# Nanobody recognition of a HigA family antitoxin

The target was a HigA family addiction module antitoxin from Alphaproteobacteria, possibly a single domain of it.

Target sequence: MADGTLRDQSIEPSHPGELLGEIVIPGTGLPKTHIAQRLHLSRQTLHDIITRKQPVTPTVAAKLGKLFGNGAGFWIRMQATYDTWHAEHDVDVSQIETLDMA

Starting nanobody, numbered sequentially along the chain: QVQLVESGGGLVQAGGSLRLSCAASGSIFSFNSMGWYRQAPGKQREVVATSILSVIGYYADSVKGRFTISRDNDKNTVDLQMNNLKPEDTADYYCRATRRGRSGPQVVYWGQGTQVTVSS

Structure prediction before any mutation:
Amino acid sequence: MADGTLRDQSIEPSHPGELLGEIVIPGTGLPKTHIAQRLHLSRQTLHDIITRKQPVTPTVAAKLGKLFGNGAGFWIRMQATYDTWHAEHDVDVSQIETLDMA
Amino acid sequence: QVQLVESGGGLVQAGGSLRLSCAASGSIFSFNSMGWYRQAPGKQREVVATSILSVIGYYADSVKGRFTISRDNDKNTVDLQMNNLKPEDTADYYCRATRRGRSGPQVVYWGQGTQVTVSS
């Protein structure tokens, strides 16, 4: 749920892998291979996350949250926000009616 | 023109404390990260601590529990509180900041450095 603040809906939220590859890892100044080693991930797995070929799973989120000190929840919620935006923008649900659950 | 200016370095006895400060001047934008790096004589520059998007942090293992990074986004400053200093902490300390627009490359800014010497 939004925090009660209206937002420009044309703005796609960041994928956590993109945040990781473009902002977080460069912010450390360490190479991606070093970060993969610290996370106990293969280089291919980290690459796939950074290039958005794979989501940040709960297992990966726990590793990221530990390494970077911000907790698994930060990463899980960012992935969920990204996935929710795409579900709402990419999927046509106009033919599905909400059930009346009284 | 963006400039990062460090202060707070100096000579301190082992077990002592210092607080380094870095202020960005000439900037009208926020940085994605601000942090501290160090280089001892004859060694490669290494990350000490960095604050990324204010909620993401990284500390080198050698400084965990002894150093604390703090950031003030309104003033574009980052501080490093260094406690229980050891002679191996002796180095030039550099402020580093990064910025990346949504479609642009990363831009890295470095300060000129401030020297910390820890005597035994």

Every structure described here was computed, and every gain, loss or lack of change in binding is a prediction rather than a measurement.

## Candidate 1: Arg100→Lys

The interaction between the target and the Arg100→Lys variant was predicted to benefit. In the binder's CDR3, Arg100 had rested against the target's helical Glu22 and Ile23, forming a salt bridge with the glutamate. Lysine kept the packing and the positive charge but lost the bridge. Elsewhere, binder Tyr58 reached target Leu67, while binder Val55 left target Phe74. These contacts did not clearly explain the gain. The candidate became the best design so far.

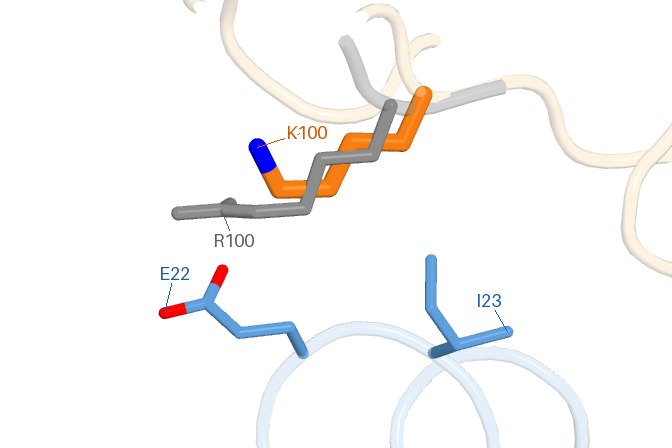
Arg100→Lys beside target Glu22 and Ile23, with the old side chain in gray, the new one in orange and target residues in blue. Dashes in these pictures mark polar contacts in a single prediction; the text counts only contacts that most of the models share.

## Candidate 2: Asn32→Asp/Gln106→Ile

The Asn32→Asp/Gln106→Ile variant was predicted to be better able to bind the target. In CDR1, aspartate lay against target Ile23 as asparagine had. In CDR3, Gln106 had only grazed target Glu22, Pro26 and Gly27, whereas isoleucine settled against Pro26, plausibly a good match for its nonpolar ring. Binder Val55 and Ile56 also regained contact with target Phe74 and Trp75, respectively. Neither mutation could be credited alone, and both were carried forward.

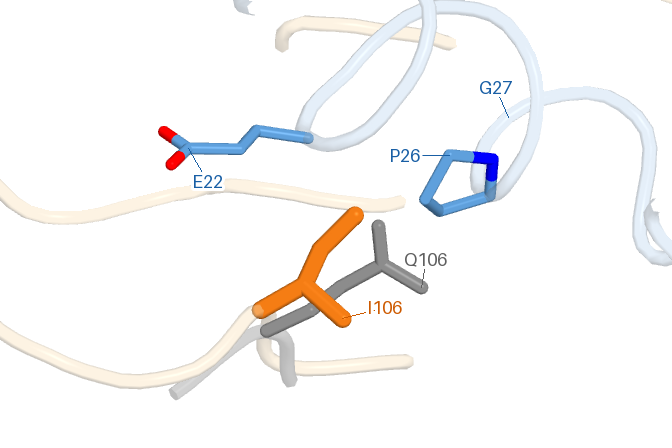
Gln106→Ile with target Glu22, Pro26 and Gly27.

## Candidate 3: Ser33→Tyr/Ile56→Met

Placed in the best design so far, Ser33→Tyr/Ile56→Met appeared highly unfavorable to predicted binding, and no reliable complex emerged. The small Ser33 of CDR1 had sat against target Gly27, while Ile56 of CDR2 had occupied a largely hydrophobic patch of target Val24, Phe68, Asn70, Phe74 and Trp75. Tyrosine may have been too bulky beside the glycine, although methionine's part could not be separated here. Neither mutation was kept.

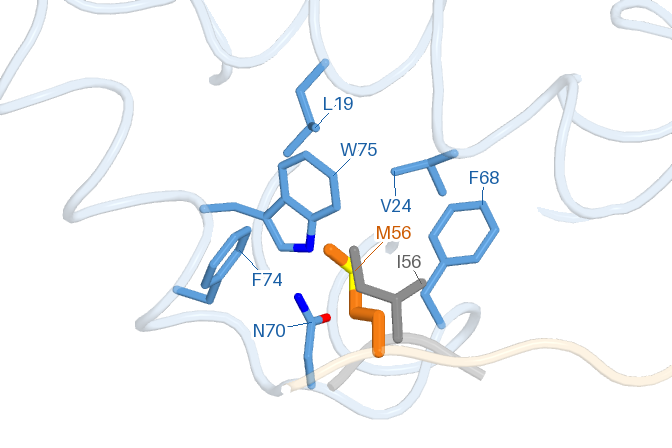
Ile56→Met among target Leu19, Val24, Phe68, Asn70, Phe74 and Trp75.

## Candidate 4: Arg96→Gln

Arg96→Gln gave a much worse predicted binder, with no dependable placement on the target. Arg96 of CDR3 had hydrogen-bonded to the backbone of target Pro26 and Gly27, near the end of a helix. Exposed carbonyl oxygens at helix ends suit a positively charged donor, and the shorter, neutral glutamine probably could not serve them as well. Arginine stayed.

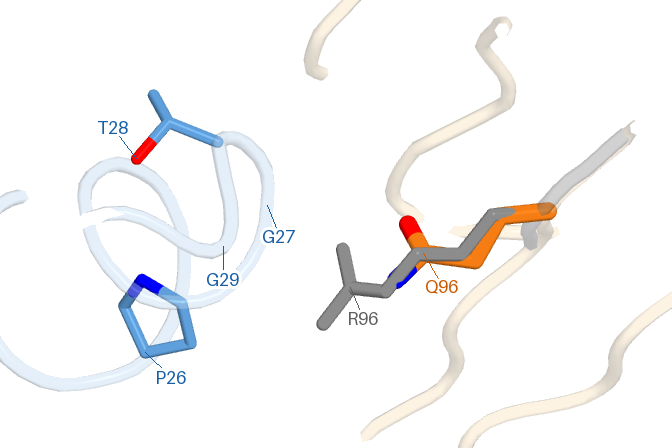
Arg96→Gln laid onto the earlier design's pose, with target Pro26, Gly27, Thr28 and Gly29.

## Candidate 5: Ile52→Trp/Lys100→Met

With Ile52→Trp/Lys100→Met, the modelled interaction suffered severely, and the binder's position became uncertain. Ile52 of CDR2 had fitted against target Ile23, Val24 and Gly27, a helical surface that may have had no room for an indole ring. Methionine preserved much of the length of Lys100 but removed its charge beside target Glu22. Either change could have been responsible, and both were dropped.

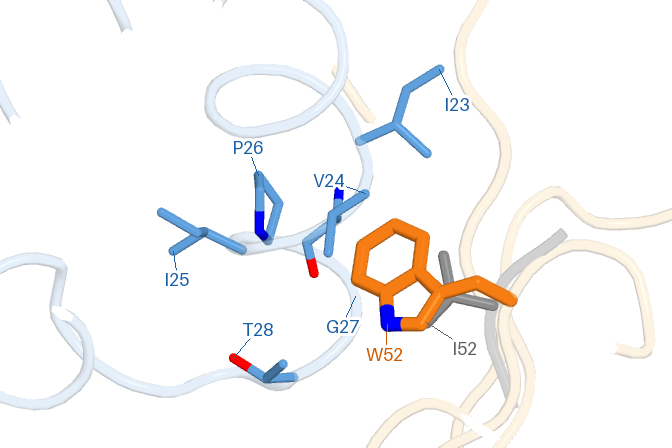
Ile52→Trp laid onto the earlier design's pose, with target residues Ile23 through Thr28.

## Candidate 6: Ile52→Ala/Tyr58→Gln

The Ile52→Ala/Tyr58→Gln variant was expected to be far less able to bind, and yielded no convincing complex. Alanine removed most of the side chain that had met target Ile23, Val24 and Gly27. Glutamine replaced a CDR2 ring that had covered target Thr28, Leu30, Arg38 and Leu67 and hydrogen-bonded to Arg38. The combined loss of nonpolar surface was a likely cause, and the pair was discarded.

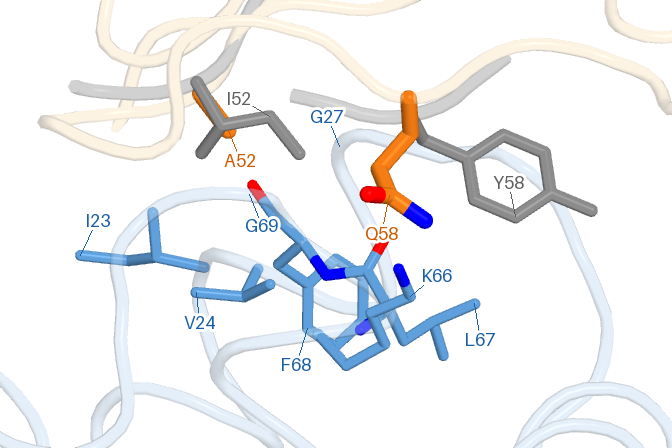
Ile52→Ala/Tyr58→Gln laid onto the earlier design's pose, with target residues including Ile23, Val24, Gly27, Leu67 and Phe68.

## Candidate 7: Tyr58→His/Lys100→Gln

In the calculations, Tyr58→His/Lys100→Gln proved strongly unfavorable to binding, leaving no trustworthy arrangement of the partners. Histidine offered a smaller, more polar ring where tyrosine had met target Leu30 and Leu67, and glutamine removed the positive charge next to target Glu22. Both were plausible liabilities, but their effects could not be told apart. Neither was retained.

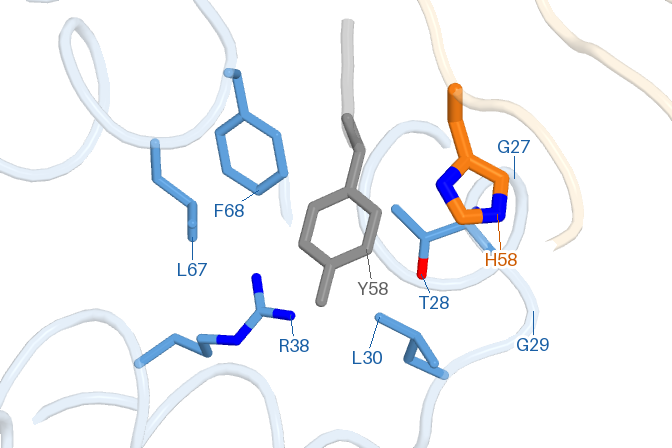
Tyr58→His with target residues including Thr28, Leu30, Arg38, Leu67 and Phe68.

## Candidate 8: Val55→Arg

Val55→Arg brought essentially no change in predicted binding. Val55 of CDR2 had leaned on target Phe74, whereas arginine merely brushed Phe68, Gly69, Asn70 and Phe74. Binder Ile56 lost touch with target Trp75, as did binder Lys100 with target Ile23. Tolerance of so different a side chain suggested that position 55 was peripheral. Valine remained.

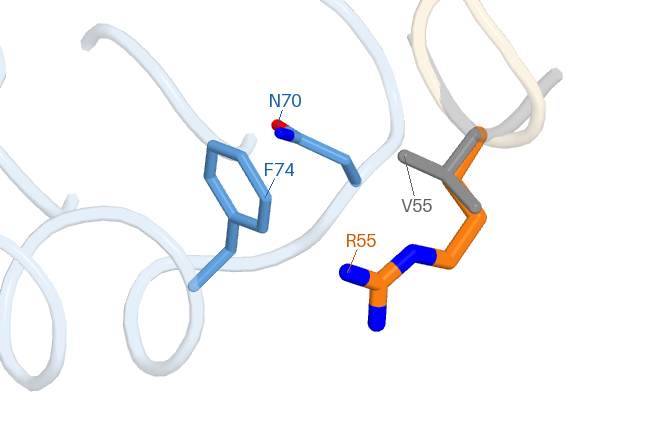
Val55→Arg beside target Asn70 and Phe74.

## Candidate 9: Ser33→Leu/Ile106→Lys

The computed interaction suffered greatly in the Ser33→Leu/Ile106→Lys variant, which docked in a different orientation. Position 33 left target Gly27 and only skimmed Ser14, Leu19 and Ile23. Position 106 gave up target Pro26 and formed salt bridges with Glu18 and Glu22. Crowding by leucine or attraction of lysine to the acidic residues may have displaced the binder, and the new ion pairs evidently did not compensate. Both mutations were rejected.

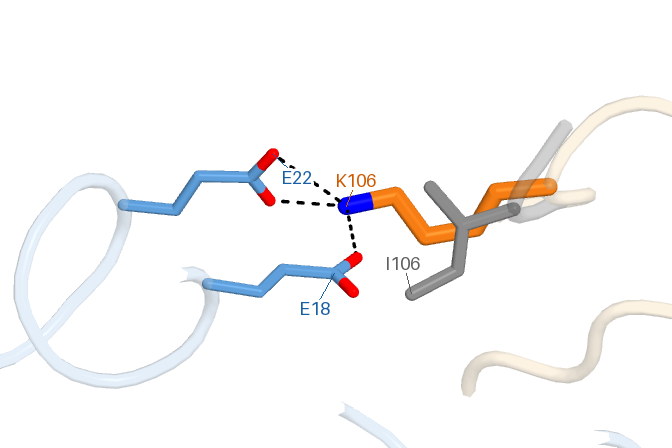
Ile106→Lys with target Glu18 and Glu22, the old binder laid onto the new pose.

## Candidate 10: Gly57→Ser/Arg96→Lys

The Gly57→Ser/Arg96→Lys variant was predicted to be much less able to bind. Gly57 of CDR2 had made a backbone-to-backbone hydrogen bond with target Phe68, but serine held no stable contact. Lys96 lacked arginine's backbone hydrogen bonds and scarcely reached target Pro26. The binder shifted, pulling its framework Tyr37 from the backbone of target Thr28 and Gly29, and its Val47 from target Leu30. Charge alone was perhaps no substitute for arginine's branched array of donors. The pair was set aside.

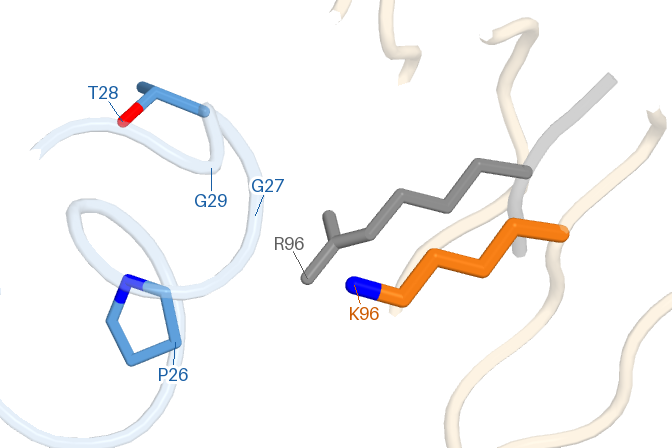
Arg96→Lys with target Pro26, Gly27, Thr28 and Gly29.

## Candidate 11: Ile56→Met/Gly57→Ser

Introduced together, Ile56→Met/Gly57→Ser appeared favorable to predicted binding. Methionine met the same target residues as isoleucine (Val24, Phe68, Asn70, Phe74 and Trp75), and serine preserved the backbone hydrogen bond to Phe68, although binder Val55 left target Phe74. The contacts offered no clear reason for the gain, but flexible methionine may have fitted the aromatic patch better, or serine may have steadied the loop.

This became the best design so far. It also suggested that Tyr33 and Lys96 had been the main liabilities in candidates 3 and 10.

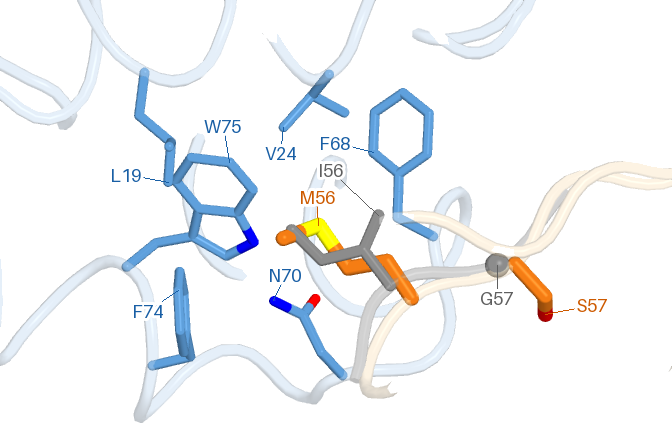
Ile56→Met/Gly57→Ser with target Leu19, Val24, Phe68, Asn70, Phe74 and Trp75.

## Candidate 12: Ser57→Thr/Lys100→Leu

Ser57→Thr/Lys100→Leu made a far worse predicted binder, for which no credible complex was found. Threonine's branching may have disturbed the backbone that bonded to target Phe68. Leucine could in principle have packed against target Ile23, but offered no charge to complement Glu22. The cause remained unresolved, and neither mutation was adopted.

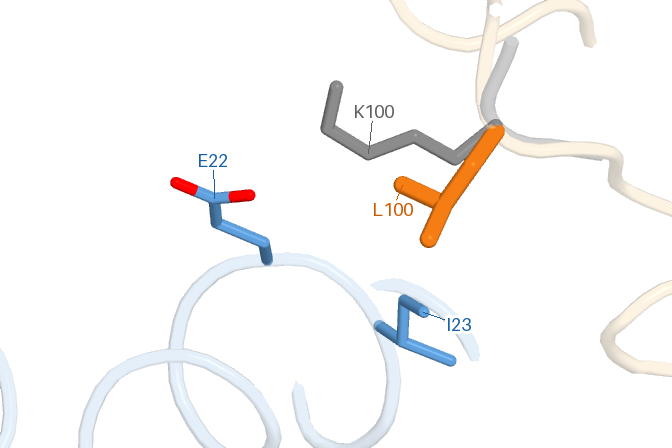
Lys100→Leu laid onto the earlier design's pose, with target Glu22 and Ile23.

## Candidate 13: Thr98→Ser/Lys100→Ala

The interaction with the Thr98→Ser/Lys100→Ala variant was computed to suffer. Thr98 of CDR3 had lightly touched target Pro26 and Gly27, and serine grazed only Gly27. Alanine hardly reached target Glu22 and Ile23, where lysine had packed. Binder Ser33 gained a hydrogen bond to the backbone of target Gly27, apparently without offsetting these losses. The shortening at position 100 seemed the likelier cause, though it was not isolated. Both mutations were dropped.

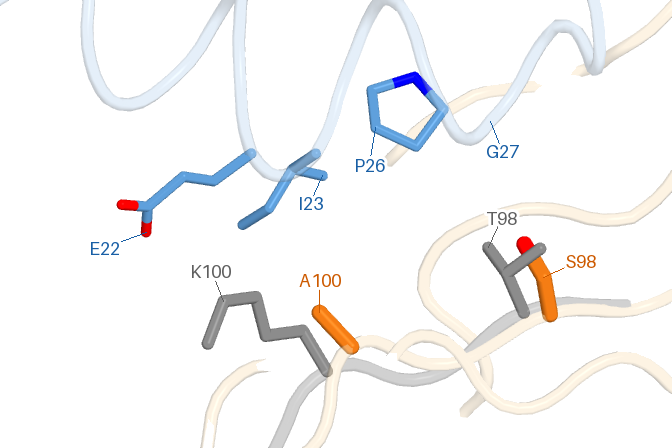
Thr98→Ser/Lys100→Ala with target Glu22, Ile23, Pro26 and Gly27.

## Candidate 14: Tyr58→Phe

The Tyr58→Phe variant was expected to be about as able to bind as the best design so far. Removing the hydroxyl cost the hydrogen bonds that tyrosine was by then making to target His34 and Arg38. The ring still lay against target Thr28, Leu30, Arg38 and Leu67 and now reached Phe68, while binder Lys100 slipped from target Ile23. Aromatic packing therefore seemed to matter more than the hydroxyl. Tyrosine was retained.

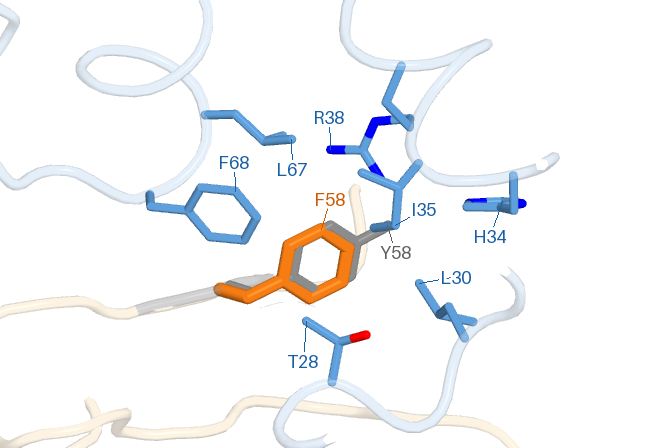
Tyr58→Phe among target Thr28, Leu30, His34, Ile35, Arg38, Leu67 and Phe68.

## Candidate 15: Thr50→Ser/Arg96→Ile

Thr50→Ser/Arg96→Ile appeared very unfavorable to modelled binding, and the binder could not be placed with confidence. Thr50 of CDR2 had hydrogen-bonded to the backbone of target Gly27 and packed against Thr28; serine kept the hydroxyl but lacked the methyl group. Isoleucine's side chain could donate no hydrogen bonds to target Pro26 or Gly27, so, given candidate 4, the loss of Arg96 was probably sufficient. Neither mutation was kept.

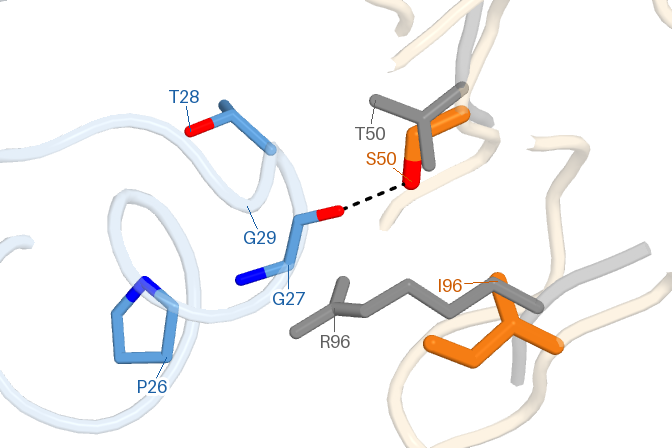
Thr50→Ser/Arg96→Ile with target Pro26, Gly27, Thr28 and Gly29.

## Candidate 16: Asp32→Val/Ile52→Leu

Asp32→Val/Ile52→Leu produced a much worse predicted binder. Valine still met target Ile23, but leucine exchanged isoleucine's contact with target Val24 for one with Phe68, while staying against Gly27. Binder Thr50 lost its hydrogen bond to target Gly27, and binder Lys100 its packing against target Glu22. The altered branching at position 52 may have unsettled the fit, although the loss of Asp32 could also have contributed. The pair was discarded.

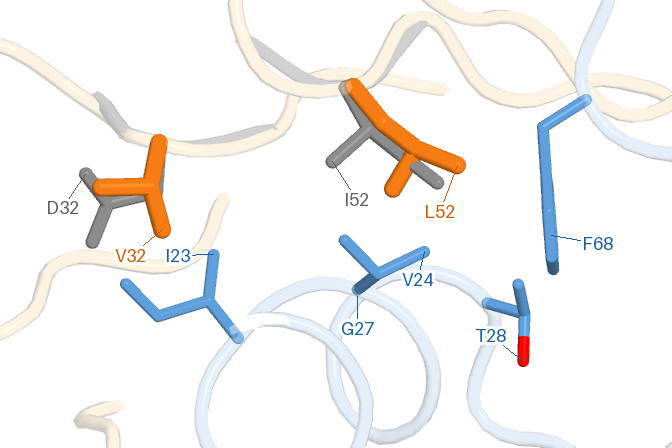
Asp32→Val/Ile52→Leu with target Ile23, Val24, Gly27, Thr28 and Phe68.

## Candidate 17: Thr50→Asp/Tyr59→Glu

The predicted interaction suffered heavily with Thr50→Asp/Tyr59→Glu, and no reliable complex was obtained. Aspartate replaced a hydroxyl donor with a negative charge beside the backbone of target Gly27, probably a poor partner for a carbonyl oxygen. Tyr59 of CDR2 had made only glancing contact with target Arg38, and any attraction between glutamate and that arginine did not rescue the pair. Neither mutation was carried forward.

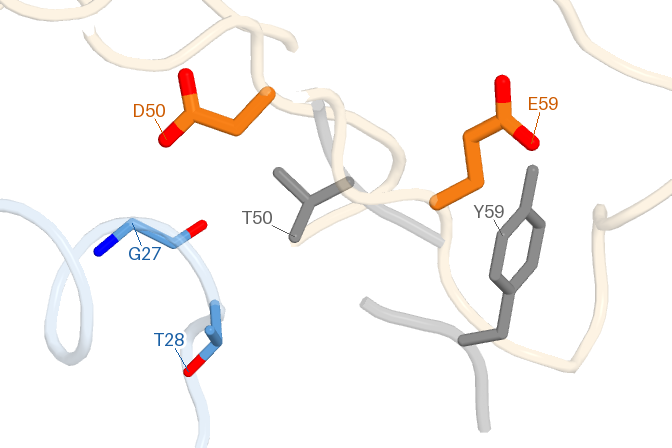
Thr50→Asp/Tyr59→Glu with target Gly27 and Thr28.

## The resulting design and the target's preferences

The best design overall was candidate 11, carrying Asn32→Asp/Ile56→Met/Gly57→Ser/Arg100→Lys/Gln106→Ile. It was predicted to bind far better than the starting nanobody, with moderate confidence in the modelled interface.

Final sequence: QVQLVESGGGLVQAGGSLRLSCAASGSIFSFDSMGWYRQAPGKQREVVATSILSVMSYYADSVKGRFTISRDNDKNTVDLQMNNLKPEDTADYYCRATRKGRSGPIVVYWGQGTQVTVSS

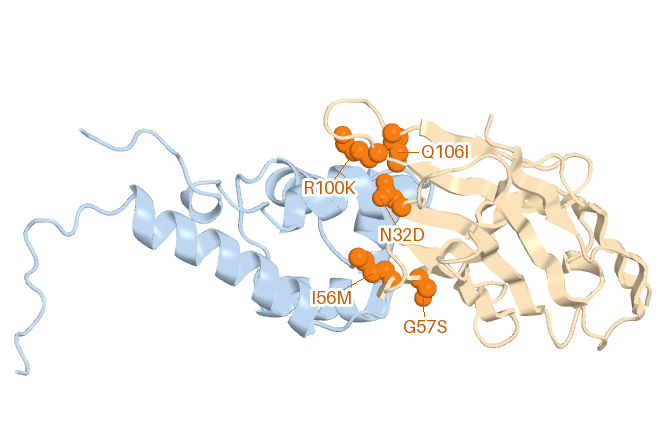
The whole final complex, with the target in pale blue, the binder in pale orange and side chains that differ from the start as orange spheres.

The predictions favored a binder that satisfied the exposed target backbone from Pro26 to Gly29, using Arg96, Thr50 and framework Tyr37. Arginine at 96 had the clearest support, since its replacement alone was severely damaging. Around the same helix, the models preferred a small serine at binder position 33 and isoleucine at 52 and 106, with lysine at 100 beside target Glu22 and Ile23, although only the lysine was tested alone.

On the neighboring hydrophobic surface, the predictions favored Met56 with Ser57 in the binder, filling the patch around target Phe68, Phe74 and Trp75 while keeping the backbone bond to Phe68. Binder position 58 accepted tyrosine or phenylalanine against target Leu30 and Leu67, and position 55 tolerated arginine. Binder Leu53 against target Leu19 and Ile23, and the salt bridge from binder Asp61 to target Arg38, went untested.

The predictions argued against replacing binder Arg96 and, less certainly because the mutations came in pairs, against bulk at 33, reshaping at 52, negative charge at 50, smaller polar residues at 58 and neutral residues at 100. Overall, they favored close nonpolar fit and hydrogen bonds to the target's backbone over additional salt bridges.